Substitutions in a nanobody designed against YbeY

The starting design is a nanobody whose three binding loops, CDR1 to CDR3, are modelled against the strands and an adjoining helix of endoribonuclease YbeY from the Patescibacteria group. All structures and outcomes here are computer predictions of binding, not measurements.

Target sequence, possibly one domain of the protein: MISIEVMNLTKQKIAEKDVMLTIKKIIKKLRQKKGFSFLKTVDLSIAFIGEGEMKKINKKYRKINKPTDELSFLLSKTKTKLSGEILLCPTIINQKNYSLLTTHYSLKLNYLLAHAFLHLCGFDHKTNKQYKVMEKIAKKLY

Starting design: QVQLQESGGGLVQAGGSLRLSCAASGSKLIVMDAGWYRQAPGKQREFVAISEAFDTKYAGSVKGRFTISRDNAKNTVYLQMNSLEPEDTAVYYCNVEKFSKQYWGQGTQVTVSA

Predicted starting complex, target first:
Amino acid sequence: MISIEVMNLTKQKIAEKDVMLTIKKIIKKLRQKKGFSFLKTVDLSIAFIGEGEMKKINKKYRKINKPTDELSFLLSKTKTKLSGEILLCPTIINQKNYSLLTTHYSLKLNYLLAHAFLHLCGFDHKTNKQYKVMEKIAKKLY
Amino acid sequence: QVQLQESGGGLVQAGGSLRLSCAASGSKLIVMDAGWYRQAPGKQREFVAISEAFDTKYAGSVKGRFTISRDNAKNTVYLQMNSLEPEDTAVYYCNVEKFSKQYWGQGTQVTVSA
Repeated sequence: MISIEVMNLTKQKIAEKDVMLTIKKIIKKLRQKKGFSFLKTVDLSIAFIGEGEMKKINKKYRKINKPTDELSFLLSKTKTKLSGEILLCPTIINQKNYSLLTTHYSLKLNYLLAHAFLHLCGFDHKTNKQYKVMEKIAKKLY
Repeated sequence: QVQLQESGGGLVQAGGSLRLSCAASGSKLIVMDAGWYRQAPGKQREFVAISEAFDTKYAGSVKGRFTISRDNAKNTVYLQMNSLEPEDTAVYYCNVEKFSKQYWGQGTQVTVSA
């Protein structure tokens, strides 16, 4: 029971079908791991938004007056259900390197989808240790 | 597209209470401003209350009597209206702003008799 909604509110071309397939693959792989029983039912919204709109939201919810590449909002997490929303800004994604061997947009997007979803699951990367744990898991998801 | 459905309106005597509900579909409420406006006969639509990320705001005429709240899990916003007066008689509209677009419900009639 995976319900995913993808919206593109920008003028940039987004391969929404590929986004849908990638996030479903990430969720299915995580479901197979111990400690992820809350992924039995997933209700997720993914929206691509412009730089100006991302700046407004980032200021409102994080009090940071600049755009960012990704914001994740957890709606609910129970023993068997995860619900939330992921916001992505293609303009900012295009500008960032993410320490990848390539600047190819689809690989940067897959990286972000994995990390954004892990954030919803309760992972954090405020420290180097947390970052390395999250990165190790993310590489196996896509 | 966000779709909004109001309910809970009706006829009530002065001093009474009503609870309005606005159920949203087509998008989640957690990243949007949601609120209520009203329009009395022959008047322009006026602001009543709004729920923002970290704050709520009320028109002066309803402050202390009306309370806006929301249940993001049910994708619903509420307006609890207490100590109703005949001047509160109006059609009440749910309004949501998400990604710089506004969405409106069809309205629900509230009639307060003396």

Numbering runs sequentially along each chain, not by an antibody scheme. In CDR1, Lys28 and Asp33 form salt bridges with target Asp43 and Lys60, while Ile30 and Val31 rest against target Phe73 and its neighbours. CDR2's Ala53 and Phe54 lie against target Tyr61. In CDR3, Lys98 pairs with target Glu85, Phe99 occupies a largely hydrophobic patch, and Ser100 hydrogen-bonds to the helix. Each mutant is made from, and compared with, the baseline: the best design so far.

1. Q: Briefly, what do S27D, I30L and F99M do to predicted binding? A: They impair it, and the mutant cannot be placed reliably. Ser27 only grazes target Met7, but Ile30 leans on target Phe73 and Leu75, and Phe99 meets target Leu9, Ala47, Ile49, Glu53, Ile57 and Leu87. Flexible methionine may fill that patch less well than a ring, though no substitution is isolated.

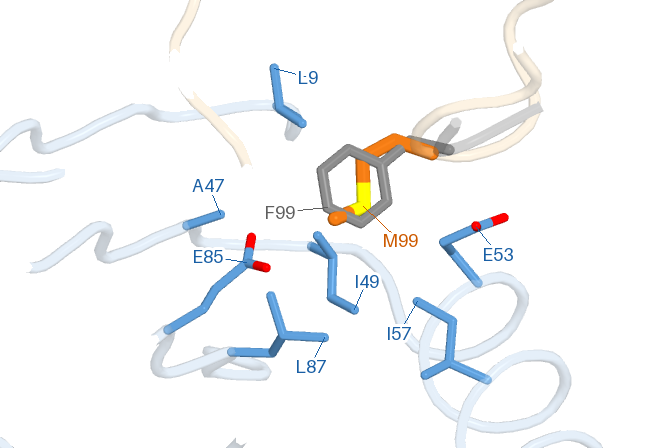
F99M near target Leu9, Ile49, Ile57 and Leu87, with the old side chain gray, the new one orange and target residues blue. Dashes in these pictures mark polar contacts in a single prediction; the text counts only contacts that most of the models share.

2. Q: Is the G26K, K28W, D33W mutant predicted to outperform the baseline? A: No, it underperforms, with no dependable pose. Gly26 merely brushes target Glu5, whereas Lys28 and Asp33 pair with target Asp43 and Lys60. Bulky, uncharged tryptophans cannot replace those salt bridges, a likely cause.

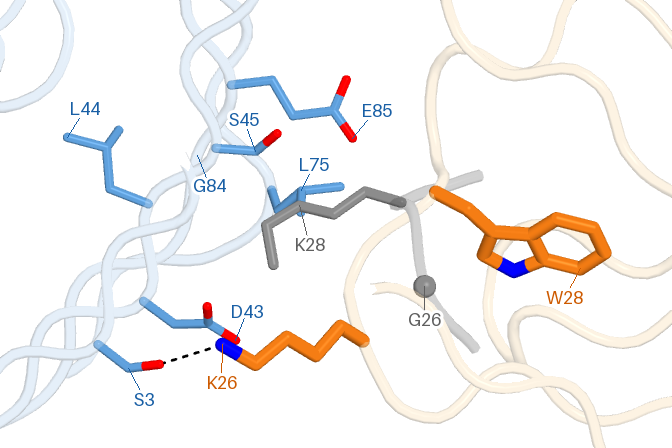
K28W and G26K near target Ser3, Asp43 and Ser45.

3. Q: Is predicted binding impaired by F54Y, F99H and S100T? A: Yes, and the docking becomes uncertain. Phe54 lies against target Tyr61, and Ser100 hydrogen-bonds to target Glu53 and Lys56; their replacements are conservative. Polar histidine in Phe99's greasy patch is the natural suspect, but unproven.

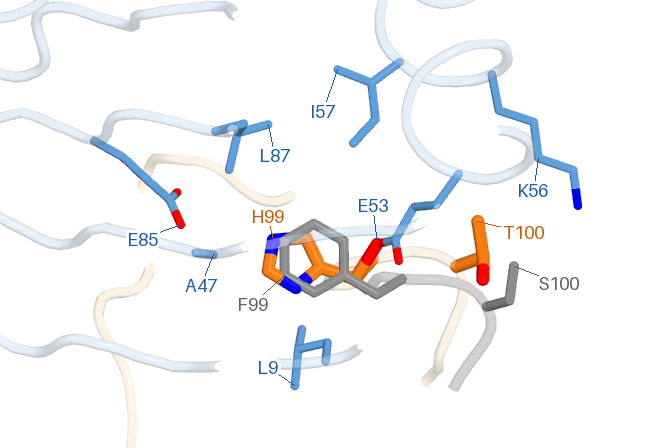
F99H and S100T near target Leu9, Glu53, Lys56 and Ile57.

4. Q: Suppose K28Q were present. Would we expect a poorer binder? A: Yes, a poorer one, without a trustworthy pose. Lys28 touches target Ser45 and Gly84 and forms a salt bridge with target Asp43. Glutamine is long and polar but neutral, so this lone substitution suggests that the baseline depends on a positive charge facing Asp43.

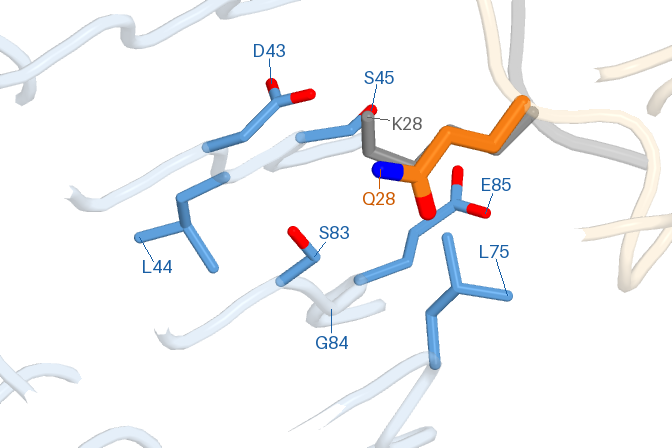
K28Q near target Asp43, Ser45 and Gly84.

5. Q: How do D33L and S100T affect modelled binding? A: They impair it, leaving the placement unresolved. Leucine cannot keep Asp33's salt bridge to target Lys60. Threonine retains the hydroxyl that Ser100 offers target Glu53 and Lys56, so the lost charge seems the likelier cause.

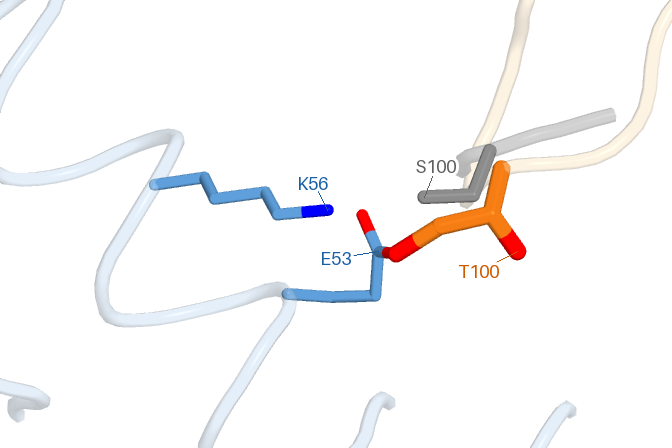
S100T near target Glu53 and Lys56.

6. Q: Does the F99H, S100Y mutant beat the baseline in predicted binding? A: No, it falls short, and no clear pose emerges. Histidine again brings polarity to target Leu9, Ile49 and Leu87, while tyrosine may be too long to reproduce Ser100's hydrogen bonds. Either could be responsible.

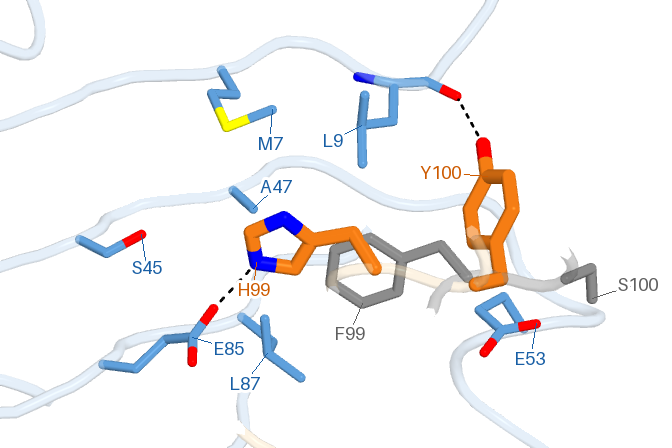
F99H and S100Y near target Leu9, Ala47, Glu53 and Leu87.

7. Q: Do G26M, I30M and F99I impair modelled binding? A: Yes, and the binder's position is in doubt. Gly26 has little contact to lose, but Ile30 and Phe99 both sit on hydrophobic target surfaces. Their replacements are hydrophobic too, hinting that shape matters as well as greasiness.

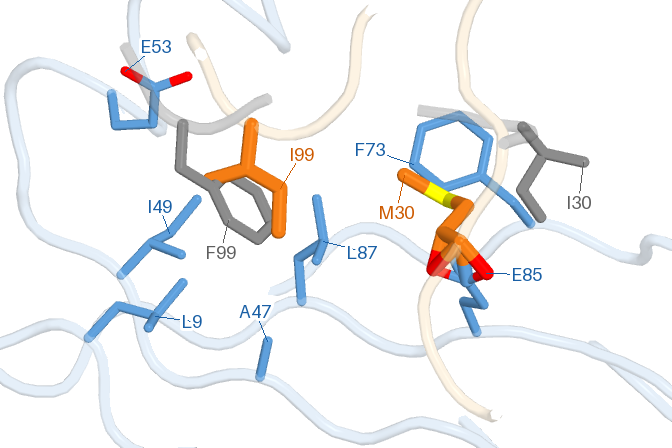
F99I and I30M near target Leu9, Ile49, Phe73 and Leu87.

8. Q: Suppose we add V31W, M32N and S100Y. Is a poorer binder predicted? A: Yes, and it lacks a credible pose. Val31 nestles among target Ile57, Tyr61 and Phe73, where tryptophan may not fit. Met32 only skims target Tyr61, but Ser100's hydrogen bonds are also at risk, so the blame cannot be assigned.

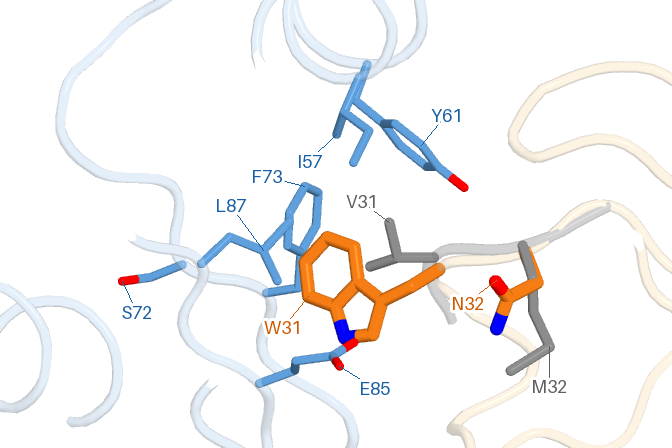
V31W and M32N near target Ile57, Tyr61 and Phe73, with the mutant overlaid on the baseline's pose.

9. Q: In brief, what do S27R, A53G and F54L mean for predicted binding? A: They improve it, and this mutant becomes the baseline. Where Ser27 grazed target Met7, Arg27 rests against it and forms a salt bridge with target Glu5. The smaller Gly53 and Leu54 touch target Lys60 and Tyr61 only lightly, while binder Asp55 gains a salt bridge with target Lys63. Phe99 loses contact with target Glu53. The new charge pairs plausibly outweigh the lighter packing.

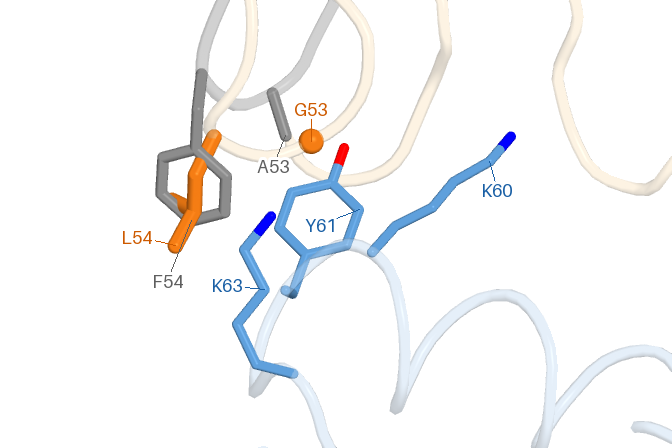
F54L and A53G near target Lys60, Tyr61 and Lys63.

10. Q: Is the L29Y, E97R mutant expected to outperform this baseline? A: Yes, it does, and both substitutions are kept. Leu29 had no lasting contact; Tyr29 hydrogen-bonds to target Glu5 and lies against target Glu85. Position 97, in CDR3, has no stable contact either way. Arg27 leaves target Met7, adds a hydrogen bond to target Ser3 and takes over the Asp43 salt bridge from Lys28. Tyrosine's reach and hydroxyl probably help, though its effect is not isolated.

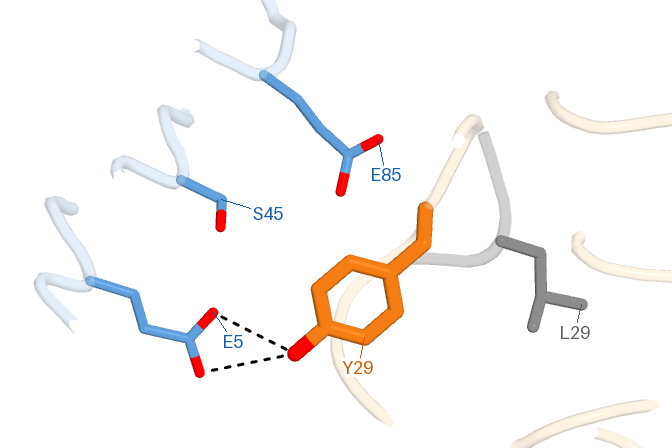
L29Y near target Glu5, Ser45 and Glu85.

11. Q: Is computed binding impaired by M32Y? A: Not at all; it is enhanced, and Tyr32 joins the baseline. Methionine and tyrosine make the same backbone hydrogen bond to target Tyr61, so direct contacts do not explain the gain. The effect may be indirect: framework Arg70 now hydrogen-bonds to that Tyr61, although binder Arg97 comes near the like-charged target Lys60.

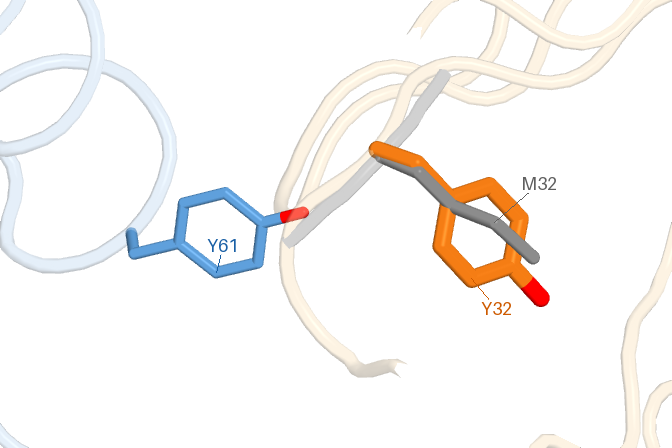
M32Y near target Tyr61.

12. Q: Suppose I30V, D55T and R97E were present. Would the predicted binding be poorer? A: No, about as good as before, so the baseline stands. Val30 keeps its backbone hydrogen bonds to target Tyr61 and Glu85 but loses target Leu74. Thr55 gives up the salt bridge to target Lys63, while Glu97 removes the like-charge encounter with target Lys60. Phe99 and Ser100 regain contacts with target Leu87 and Glu53, respectively. Gains and losses may cancel.

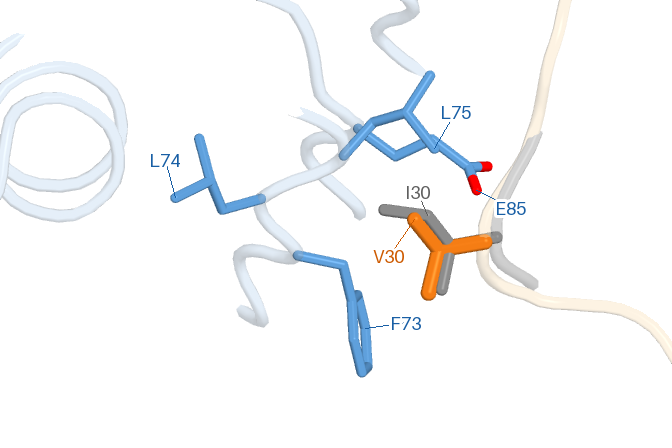
I30V near target Phe73, Leu74, Leu75 and Glu85.

13. Q: Briefly, how do R27N, Y29S and G53A change predicted binding? A: They impair it severely, and no reliable pose remains. Asparagine cannot make Arg27's salt bridges to target Glu5 and Asp43, and serine lacks Tyr29's reach. The starting design docks with Ala53, which points suspicion toward the CDR1 pair.

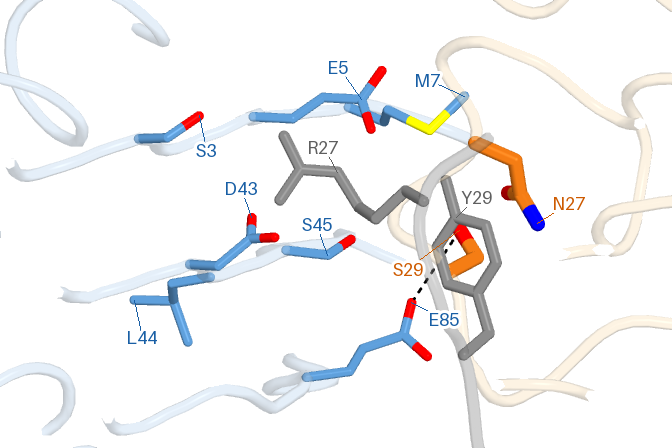
R27N and Y29S near target Ser3, Glu5, Asp43 and Glu85.

14. Q: Does the K28I, I30V, K57R mutant outperform the baseline in the predictions? A: Yes, and all three substitutions carry forward. Lys28 was resting on target Leu75; Ile28 just brushes target Glu85. Val30 again sheds only target Leu74, and binder position 57, in CDR2, makes no lasting contact. Arg27 leaves target Ser3 and Glu5 for Leu75, nearing the like-charged Lys81, while Tyr29 now hydrogen-bonds to target Asp43. The gain has no obvious single source. Lysine's loss is presumably tolerable here, unlike in K28Q, because Arg27 now pairs with Asp43.

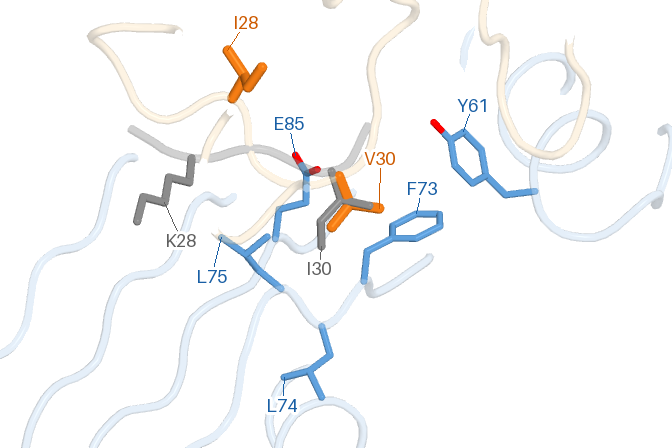
I30V and K28I near target Tyr61, Phe73, Leu75 and Glu85.

15. Q: Is predicted binding harmed by Y29H, G53Q and D55A? A: Yes, greatly, and the docking is unreliable. Tyr29 spans target Asp43, Ser45, Gly84 and Glu85, which the shorter histidine may not manage. Gln53 could crowd target Lys60 and Tyr61. Ala55 forfeits the bridge to target Lys63, though the D55T-containing mutant tolerates that loss.

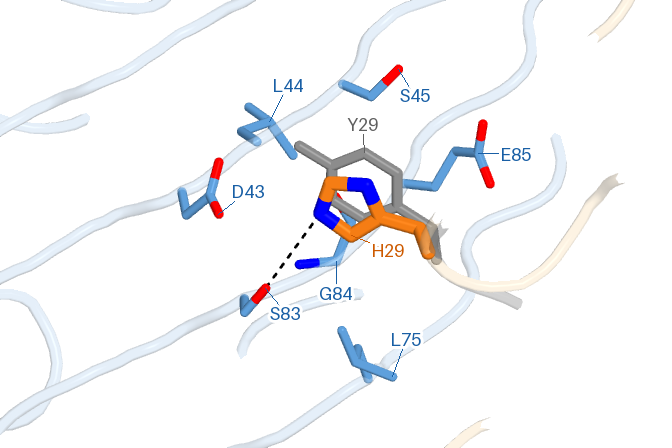
Y29H near target Asp43, Ser45, Gly84 and Glu85.

16. Q: Suppose R27T, Y29D and Y32R were introduced. Would we expect a poorer binder? A: Yes, a far poorer one, with no settled pose. Thr27 cannot form Arg27's salt bridge to target Asp43, and Asp29 brings negative charge toward that same acid, probably repelling it. Tyr32 bonds to target Tyr61 through its backbone, so arginine's effect there is unclear.

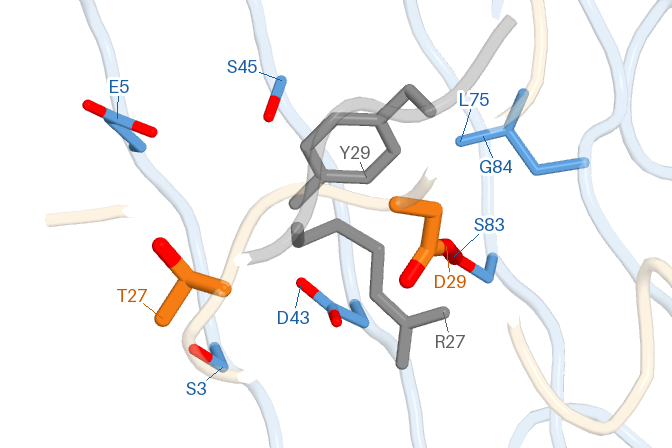
Y29D and R27T near target Glu5, Asp43, Ser45 and Leu75.

17. Q: In short, what do Y29D, G53S and L54F do to modelled binding? A: They impair it sharply, leaving the pose uncertain. Arg27 stays this time, but Asp29 again replaces a ring beside target Asp43 and Glu85. Ser53 and Phe54 add bulk where Leu54 now makes a backbone hydrogen bond to target Lys60 and contacts target Tyr61 and Lys63. Both repulsion and crowding are plausible.

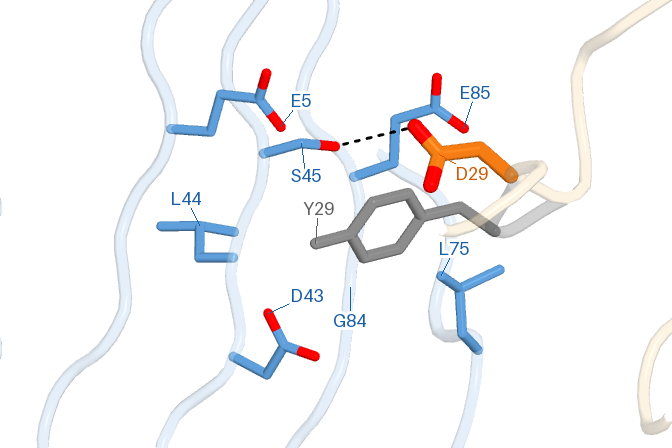
Y29D near target Asp43, Ser45 and Glu85.

18. Q: Is the Y29E, V30F, D33P mutant predicted to outperform the baseline? A: No, it underperforms by a wide margin and cannot be docked convincingly. Glu29 puts an acid among target acids, Phe30 may overfill Val30's place against target Phe73 and Leu75, and Pro33 removes the salt bridge to target Lys60. Any of these could contribute.

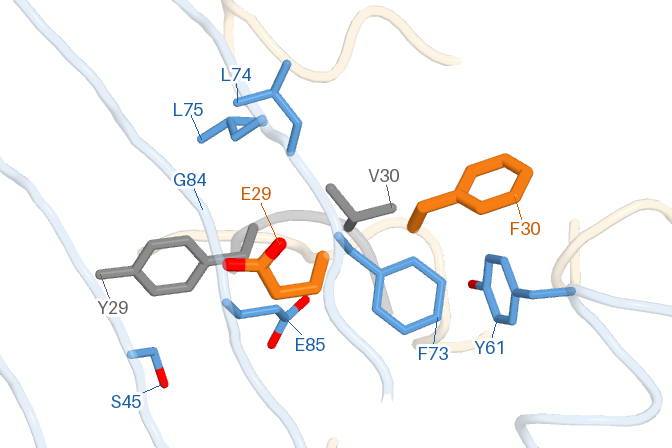
Y29E and V30F near target Phe73, Leu75 and Glu85, with the mutant overlaid on the baseline's pose.

The best design overall is mutant 14, carrying S27R, K28I, L29Y, I30V, M32Y, A53G, F54L, K57R and E97R. It is predicted to bind far better than the start, with a confidently modelled interface.

Final design: QVQLQESGGGLVQAGGSLRLSCAASGRIYVVYDAGWYRQAPGKQREFVAISEGLDTRYAGSVKGRFTISRDNAKNTVYLQMNSLEPEDTAVYYCNVRKFSKQYWGQGTQVTVSA

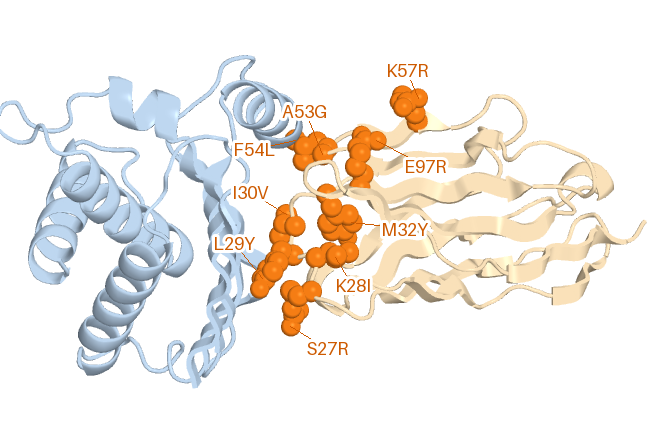
The whole final complex, with the target pale blue, the binder pale orange and side chains that differ from the start as orange spheres.

What, then, does this target want? The predictions favor a positive charge facing target Asp43, supplied here by Arg27, and a tyrosine at binder position 29 to hydrogen-bond with that acid and cover the neighbouring strands. They favor compact, branched hydrophobic residues at 30 and 31 against target Phe73, with CDR1's backbone bonding to target Tyr61 and Glu85. Tyrosine is preferred to methionine at 32, perhaps indirectly.

Around this core, the favored design keeps Phe99 in the patch of target Leu9, Ala47, Ile49, Ile57 and Leu87, and pairs Asp33 with target Lys60 and Lys98 with target Glu85. Gly53 and Leu54 suit the helix edge, where Asp55's bridge to target Lys63 appears more dispensable.

The predictions disfavor leaving target Asp43 without a positive partner, putting acidic or small residues at 29, adding large rings at 30 or 31, and replacing Asp33 or Phe99. Only the first warning rests on a lone substitution; the others are inferred from mutants with several changes.